The target is the sulfate permease and related transporter (MFS superfamily) from Gynuella sunshinyii, possibly a single domain of it.

Target sequence: MGNTFNVPCPEMMGINNVDEIKNLLTEAIDSHSDIALQLASVNKIDTTAVQLLIALKQKLESQNNRLILSEPSEQVLKVVKLLGVNTLLGLVD

Starting nanobody, numbered sequentially along the chain: EVQLVESGGGLVQTGGSLRLSCTASGSISSFNLMGWYRQVPGTQYELVAGIISSGITAYEDSVKGRFTISRDNAKNTLYLQMNSLKPEDTGMYYCAGIGSDPDDRSWGQGTQVTVSS

Modelled complex:
Amino acid sequence: MGNTFNVPCPEMMGINNVDEIKNLLTEAIDSHSDIALQLASVNKIDTTAVQLLIALKQKLESQNNRLILSEPSEQVLKVVKLLGVNTLLGLVD
Amino acid sequence: EVQLVESGGGLVQTGGSLRLSCTASGSISSFNLMGWYRQVPGTQYELVAGIISSGITAYEDSVKGRFTISRDNAKNTLYLQMNSLKPEDTGMYYCAGIGSDPDDRSWGQGTQVTVSS
């Protein structure tokens, strides 16, 4: 109820470490709380990772919880803006 | 390169409905993200309704409950059912598919949706 589960994200988020990302997100989903992804250290992200974030957002909404993208790096902002999903993921341009 | 062709746009009154179709020249099952985009004023295109490779769908808040995205992989076709249309839904709607590389994008030419008050 005011609790937020924080997920420190790795420097690379994409096809080369998708299983690591899925494991982190599964633990977060099991907390049944709002999720804050800590994105300051992310220096590479691809569409594979972004589709997982979209899936996470949809799952959290089904739990009546929020996805928070915290301190997104320049690279994260660039990729989500390029894909046009910044508003969908809760980032205002 | 997969070519995408949109159809189904037009002029409709507030409260009306339209169904957009997007037909691909090749398989759509390989896209990591596919969806319908419209241009946000003063910025870039925004995903209005999307479907990811697993089949999970996502919508902008302003269209939730009114728009429904679906796909038919056998026909290489993506659909957008647009109900309860409002004047603010007016715009050029583009079908797009994106591979794992965010720069690997296929776009259609767009179809105009105009909602009169």

All structures and binding effects described here are predicted, not measured.

## Mutant 1: Y59R+R105Y

Against the starting design, Y59R+R105Y is computed to be strongly unfavorable. The binder's Tyr59, in CDR2, only grazes target Leu88, while its Arg105, in CDR3, hydrogen-bonds to the backbone of target Leu82. The mutant has no reliable binding pose, so its contacts cannot tell us which substitution is responsible.

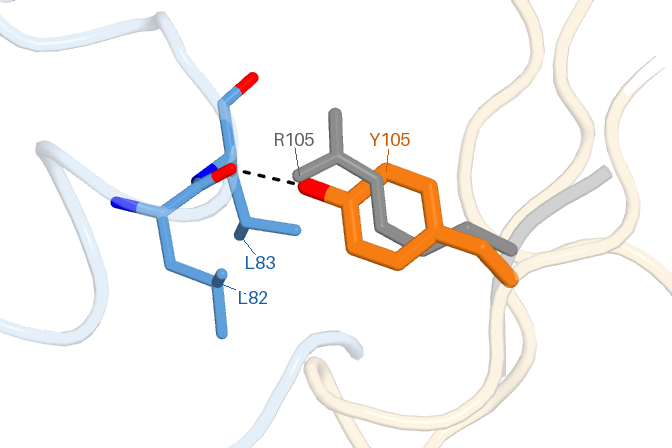
R105Y near target Leu82 and Leu83, with the old side chain gray, the new one orange and target residues blue. Dashes in these pictures mark polar contacts in a single prediction; the description keeps to bonds found in a majority of the models.

## Mutant 2: S53Q+G99H

S53Q+G99H is computed to be favorable and becomes the current lead. In CDR2, Gln53 keeps a backbone hydrogen bond to target Gln51 but loses serine's additional bond. In CDR3, His99 preserves the backbone bond to target Thr47. The gains appear nearby: binder Asn32 now hydrogen-bonds to target Gln51, and binder Pro102 rests against target Leu82. The pair may help by settling neighboring residues.

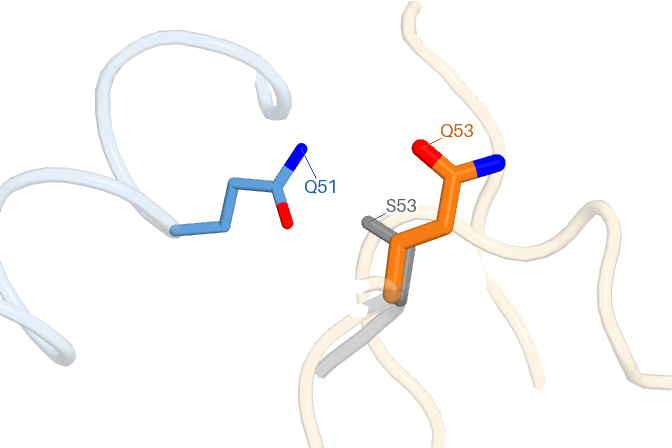
S53Q beside target Gln51.

## Mutant 3: D103L+R105Y

The CDR3 pair D103L+R105Y is computed to be very unfavorable. In the lead, binder Asp103 hardly reaches target Leu82, while binder Arg105 bonds to that leucine's backbone and leans on target Leu83. Hydrophobic replacements might seem suited to two leucines, yet no convincing complex forms. R105Y is common to both setbacks so far, though never tested alone.

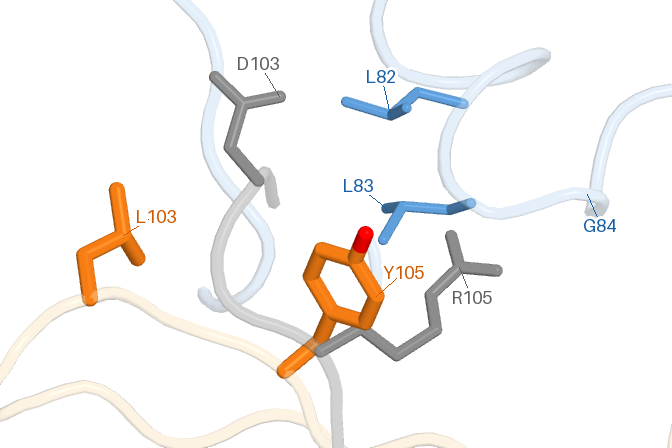
D103L+R105Y, overlaid on the lead's pose, near target Leu82, Leu83 and Gly84.

## Mutant 4: I98W+S100R+R105F

Also in CDR3, I98W+S100R+R105F is computed to be strongly unfavorable. The binder's Ile98 normally touches target Thr47 and Leu83, and its Ser100 makes backbone hydrogen bonds with Thr47. The mutant's pose is too uncertain to read. The added bulk may crowd the loop, and Arg105 has again given way to an aromatic residue.

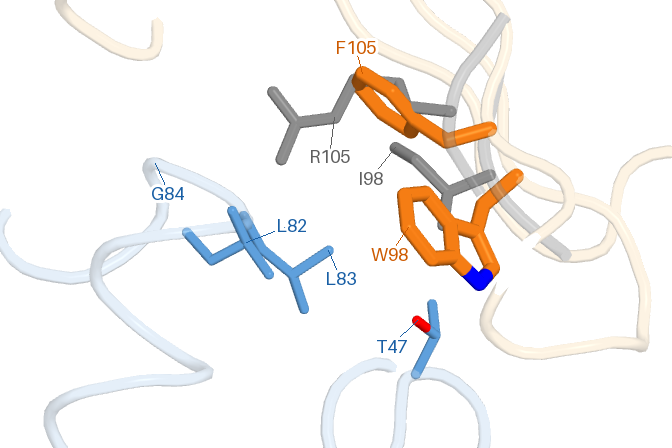
R105F and I98W, overlaid on the lead's pose, with target Thr47, Leu82, Leu83 and Gly84.

## Mutant 5: N32L+T57Y

N32L+T57Y is computed to be unfavorable. Asn32, in CDR1, hydrogen-bonds to target Thr48 and Gln51. Leucine lies against target Thr47 and Thr48 but cannot make those bonds, and binder Gln53 also loses its bond to Gln51. In CDR2, Tyr57 only brushes target Gln58, as threonine did. A purely hydrophobic residue at position 32 may be a poor match for this polar patch.

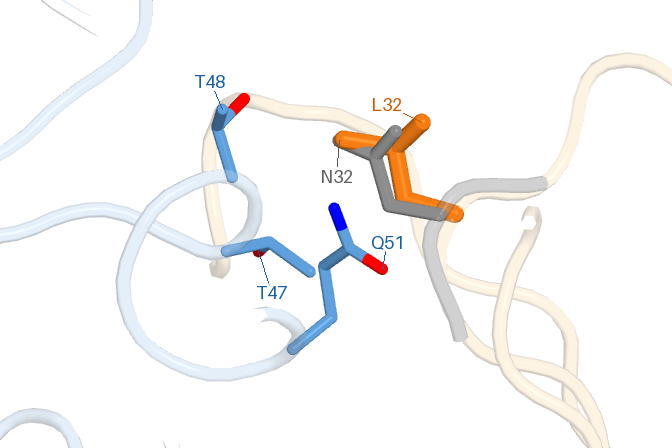
N32L among target Thr47, Thr48 and Gln51.

## Mutant 6: L33M+T57R

Combining L33M with T57R is computed to be highly unfavorable. The binder's Leu33, in CDR1, sits against target Ile54, whereas the more flexible methionine only skims target Thr47, Ile54 and Val85. Next door, binder Asn32 loses hold of target Gln51. Binder Arg57 remains peripheral, so a disturbed CDR1 is the likelier explanation.

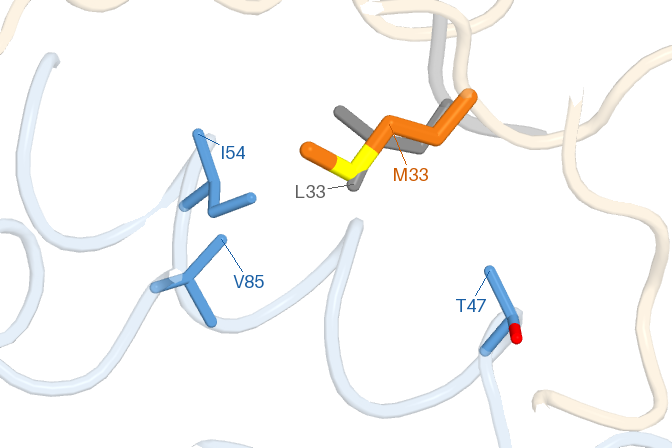
L33M near target Thr47, Ile54 and Val85.

## Mutant 7: L33I+D101I

L33I+D101I is computed to be strongly unfavorable, leaving no trustworthy pose. Isoleucine branches closer to the backbone than leucine, which could spoil binder position 33's fit against target Ile54. However, the mutant also strips the charge from CDR3's Asp101, which only grazes target Thr47, and the two effects cannot be separated.

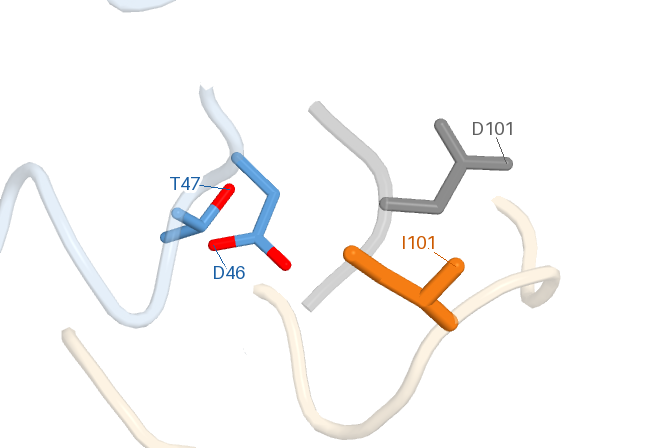
D101I, overlaid on the lead's pose, beside target Asp46 and Thr47.

## Mutant 8: N32T+H99Y

N32T+H99Y is computed to be favorable, and both substitutions are carried forward. Binder Thr32 stays against target Thr47 and Gln51 but gives up asparagine's hydrogen bonds, so those bonds appear dispensable. Binder Tyr99 retains the backbone bond to Thr47, and binder Arg105 gains contact with target Leu82. Compact, polar threonine may fit where leucine did not, but the contacts do not clearly explain the gain.

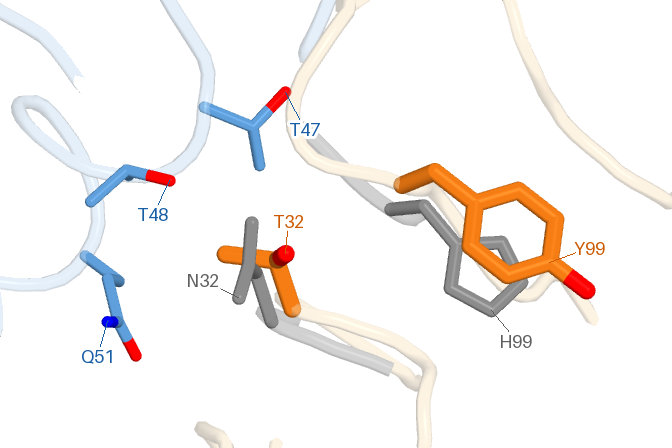
N32T+H99Y with target Thr47, Thr48 and Gln51.

## Mutant 9: I98F+S100Y

I98F+S100Y is computed to be about neutral, so the lead stands. Binder Phe98 keeps contact with target Leu83 but not Thr47. Binder Tyr100 preserves the backbone bonds to Thr47 and a contact with target Ile15, while losing serine's bonds to target Asp46 and Thr48. Binder Arg105 also loses its bond to target Leu82. Either these losses are cheap or something offsets them.

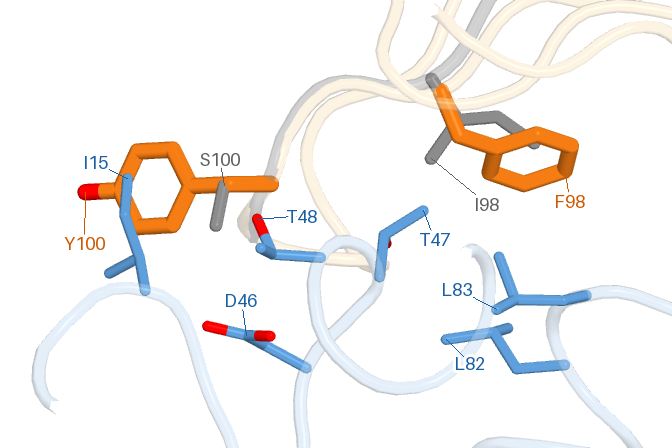
I98F+S100Y with target Ile15, Asp46, Thr47, Thr48, Leu82 and Leu83.

## Mutant 10: I52L+A58V

In CDR2, I52L+A58V is computed to be roughly neutral and is not kept. Binder Leu52 trades target Gln51 for Ala55 while still touching Ile54. Binder Val58 trades target Gln58 for Ile54 and keeps Leu88, a natural hydrophobic match. Meanwhile, binder Thr57 gains a backbone bond to target Gln58, and binder Ile56 slips off target Ala55 and Gln58. Gains and losses seem to cancel.

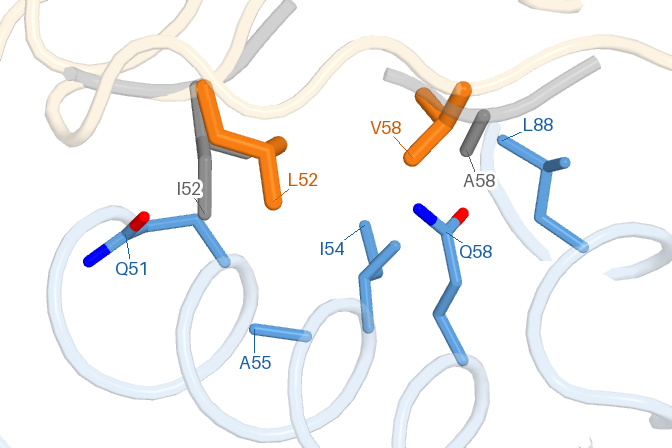
I52L+A58V against target Gln51, Ile54, Ala55, Gln58 and Leu88.

## Mutant 11: I56T+P102W

I56T+P102W is computed to be very unfavorable. In the lead, binder Ile56 covers target Ala55 and Gln58, and binder Pro102 nestles among target Asp46, Val79, Leu82 and Leu83. No dependable pose emerges for the mutant. Tryptophan plausibly overfills that space and removes proline's restraint on CDR3, though the smaller, more polar Thr56 may contribute.

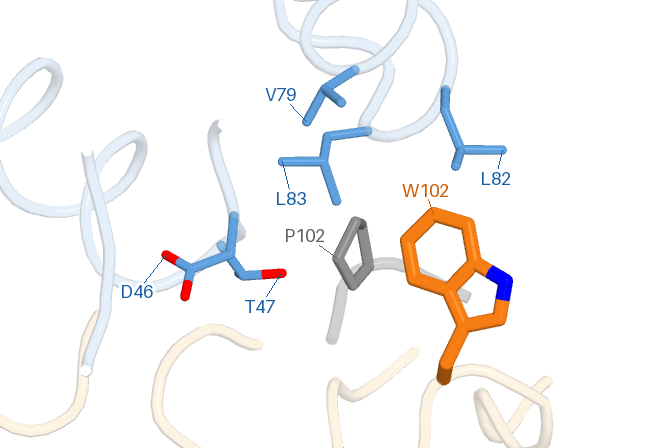
P102W, overlaid on the lead's pose, among target Asp46, Thr47, Val79, Leu82 and Leu83.

## Mutant 12: L33S+A58W+Y59W

The triple mutant L33S+A58W+Y59W is computed to be strongly unfavorable, and its placement is uncertain. Binder Leu33 and Tyr59 make only light contacts in the lead, while binder Ala58 sits against target Gln58 and Leu88. Tryptophan may be too large there, or serine may remove support that Leu33 gives the binder's own loops.

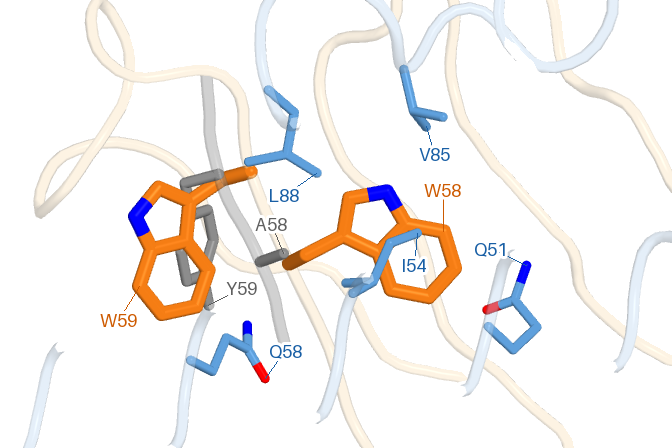
A58W and Y59W near target Gln51, Ile54, Gln58, Val85 and Leu88.

## Mutant 13: T57R+A58V+I98F

T57R+A58V+I98F is computed to be favorable and takes over as the current lead. Binder Val58 meets target Ile54 and Leu88, while binder Phe98 and now Leu33 both touch target Leu83. Binder Arg57 only brushes target Gln58, and binder Ile56 loses its packing. Better hydrophobic fit is a reasonable inference, though none of the three is isolated. Each previously appeared in a neutral or unfavorable mutant, a reminder that accompanying substitutions matter.

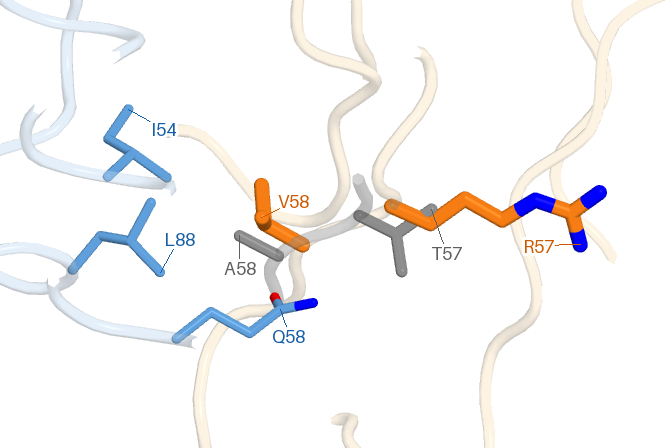
A58V and T57R with target Ile54, Gln58 and Leu88.

## Mutant 14: T32N+Y99N+D103I

T32N+Y99N+D103I is computed to be highly unfavorable. Binder Asn32 regains hydrogen bonding to target Thr48 but loses contact with Gln51. Binder Asn99 keeps the backbone bond to target Thr47, and binder Ile103, like aspartate, scarcely reaches target Leu82. Binder Leu33 comes away from target Leu83. Lost packing may outweigh the extra bonds, although these modest shifts do not fully explain so large a drop.

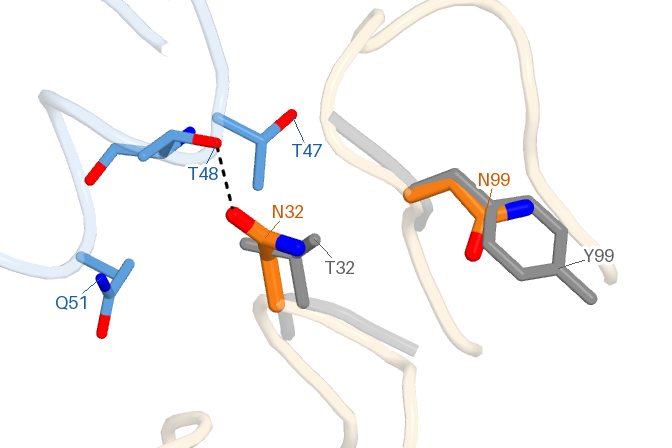
T32N and Y99N beside target Thr47, Thr48 and Gln51.

## Mutant 15: L33Q+Y99F+P102L

L33Q+Y99F+P102L is computed to be strongly unfavorable, with no credible pose. Polar glutamine replaces the binder leucine touching target Leu83, and leucine replaces the proline fitted against target Val79, Leu82 and Leu83. Either could disrupt this hydrophobic cluster. Y99F removes only a hydroxyl from a residue that bonds to target Thr47 through its backbone, making it a less obvious suspect.

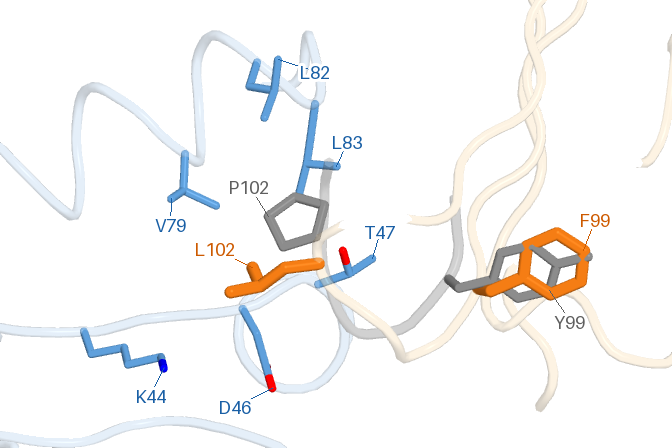
P102L and Y99F, overlaid on the lead's pose, with target Lys44, Asp46, Thr47, Val79, Leu82 and Leu83.

## Mutant 16: F98I+S100G

F98I+S100G is computed to be very unfavorable. Binder Ile98 regains target Thr47 and binder Arg105 recovers its bond to target Leu82, but binder Leu33 loses target Leu83. Binder Gly100 keeps the backbone bonds to Thr47 while dropping those to target Asp46 and Thr48. Tyr100 lost the same bonds in a neutral mutant, so glycine's flexibility or the removal of Phe98 may matter more.

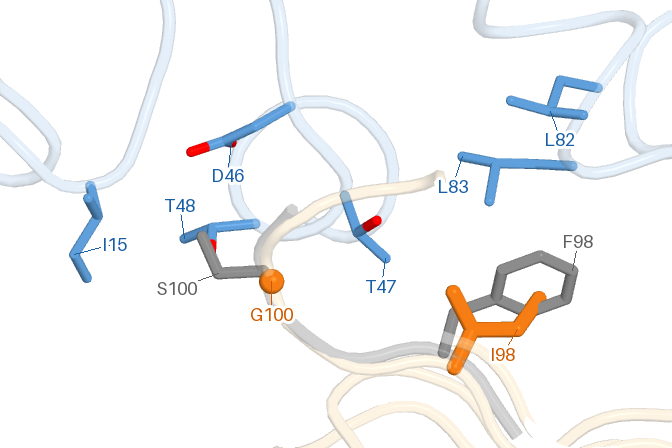
F98I+S100G with target Ile15, Asp46, Thr47, Thr48, Leu82 and Leu83.

## The final design

Mutant 13 is the best design overall, carrying N32T+S53Q+T57R+A58V+I98F+G99Y. It is computed to be far more favorable than the starting nanobody, with a confidently predicted interface.

Final sequence: EVQLVESGGGLVQTGGSLRLSCTASGSISSFTLMGWYRQVPGTQYELVAGIIQSGIRVYEDSVKGRFTISRDNAKNTLYLQMNSLKPEDTGMYYCAGFYSDPDDRSWGQGTQVTVSS

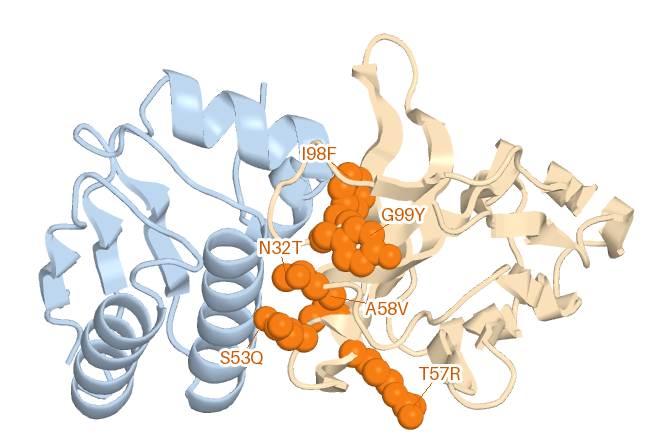
The final complex, with the target pale blue, the binder pale orange and side chains that differ from the start as orange spheres.

## What this target wants

The predictions favor hydrophobic cover around target Leu83, supplied by binder Leu33, Phe98 and Pro102, along with framework Tyr37. On the target's helical surface at Gln51, Ile54, Ala55 and Leu88, they favor modest aliphatic side chains such as binder Ile52 and Val58.

Backbone hydrogen bonds anchor that packing: binder Tyr99 and Ser100 hold target Thr47, binder Gln53 holds target Gln51, and framework Leu47 pairs with target Gly84. Binder Lys64 adds a salt bridge to target Glu61. The best combinations have a small polar threonine at binder position 32, an aromatic at 99 and serine at 100.

The predictions argue against replacing binder Leu33, Pro102, Asp103 or Arg105, and against tryptophan at 58 or 98 and glycine at 100. Each warning comes from mutants with several substitutions, so none is established alone. Overall, the models appear to reward close fit more than added bulk or extra hydrogen bonds.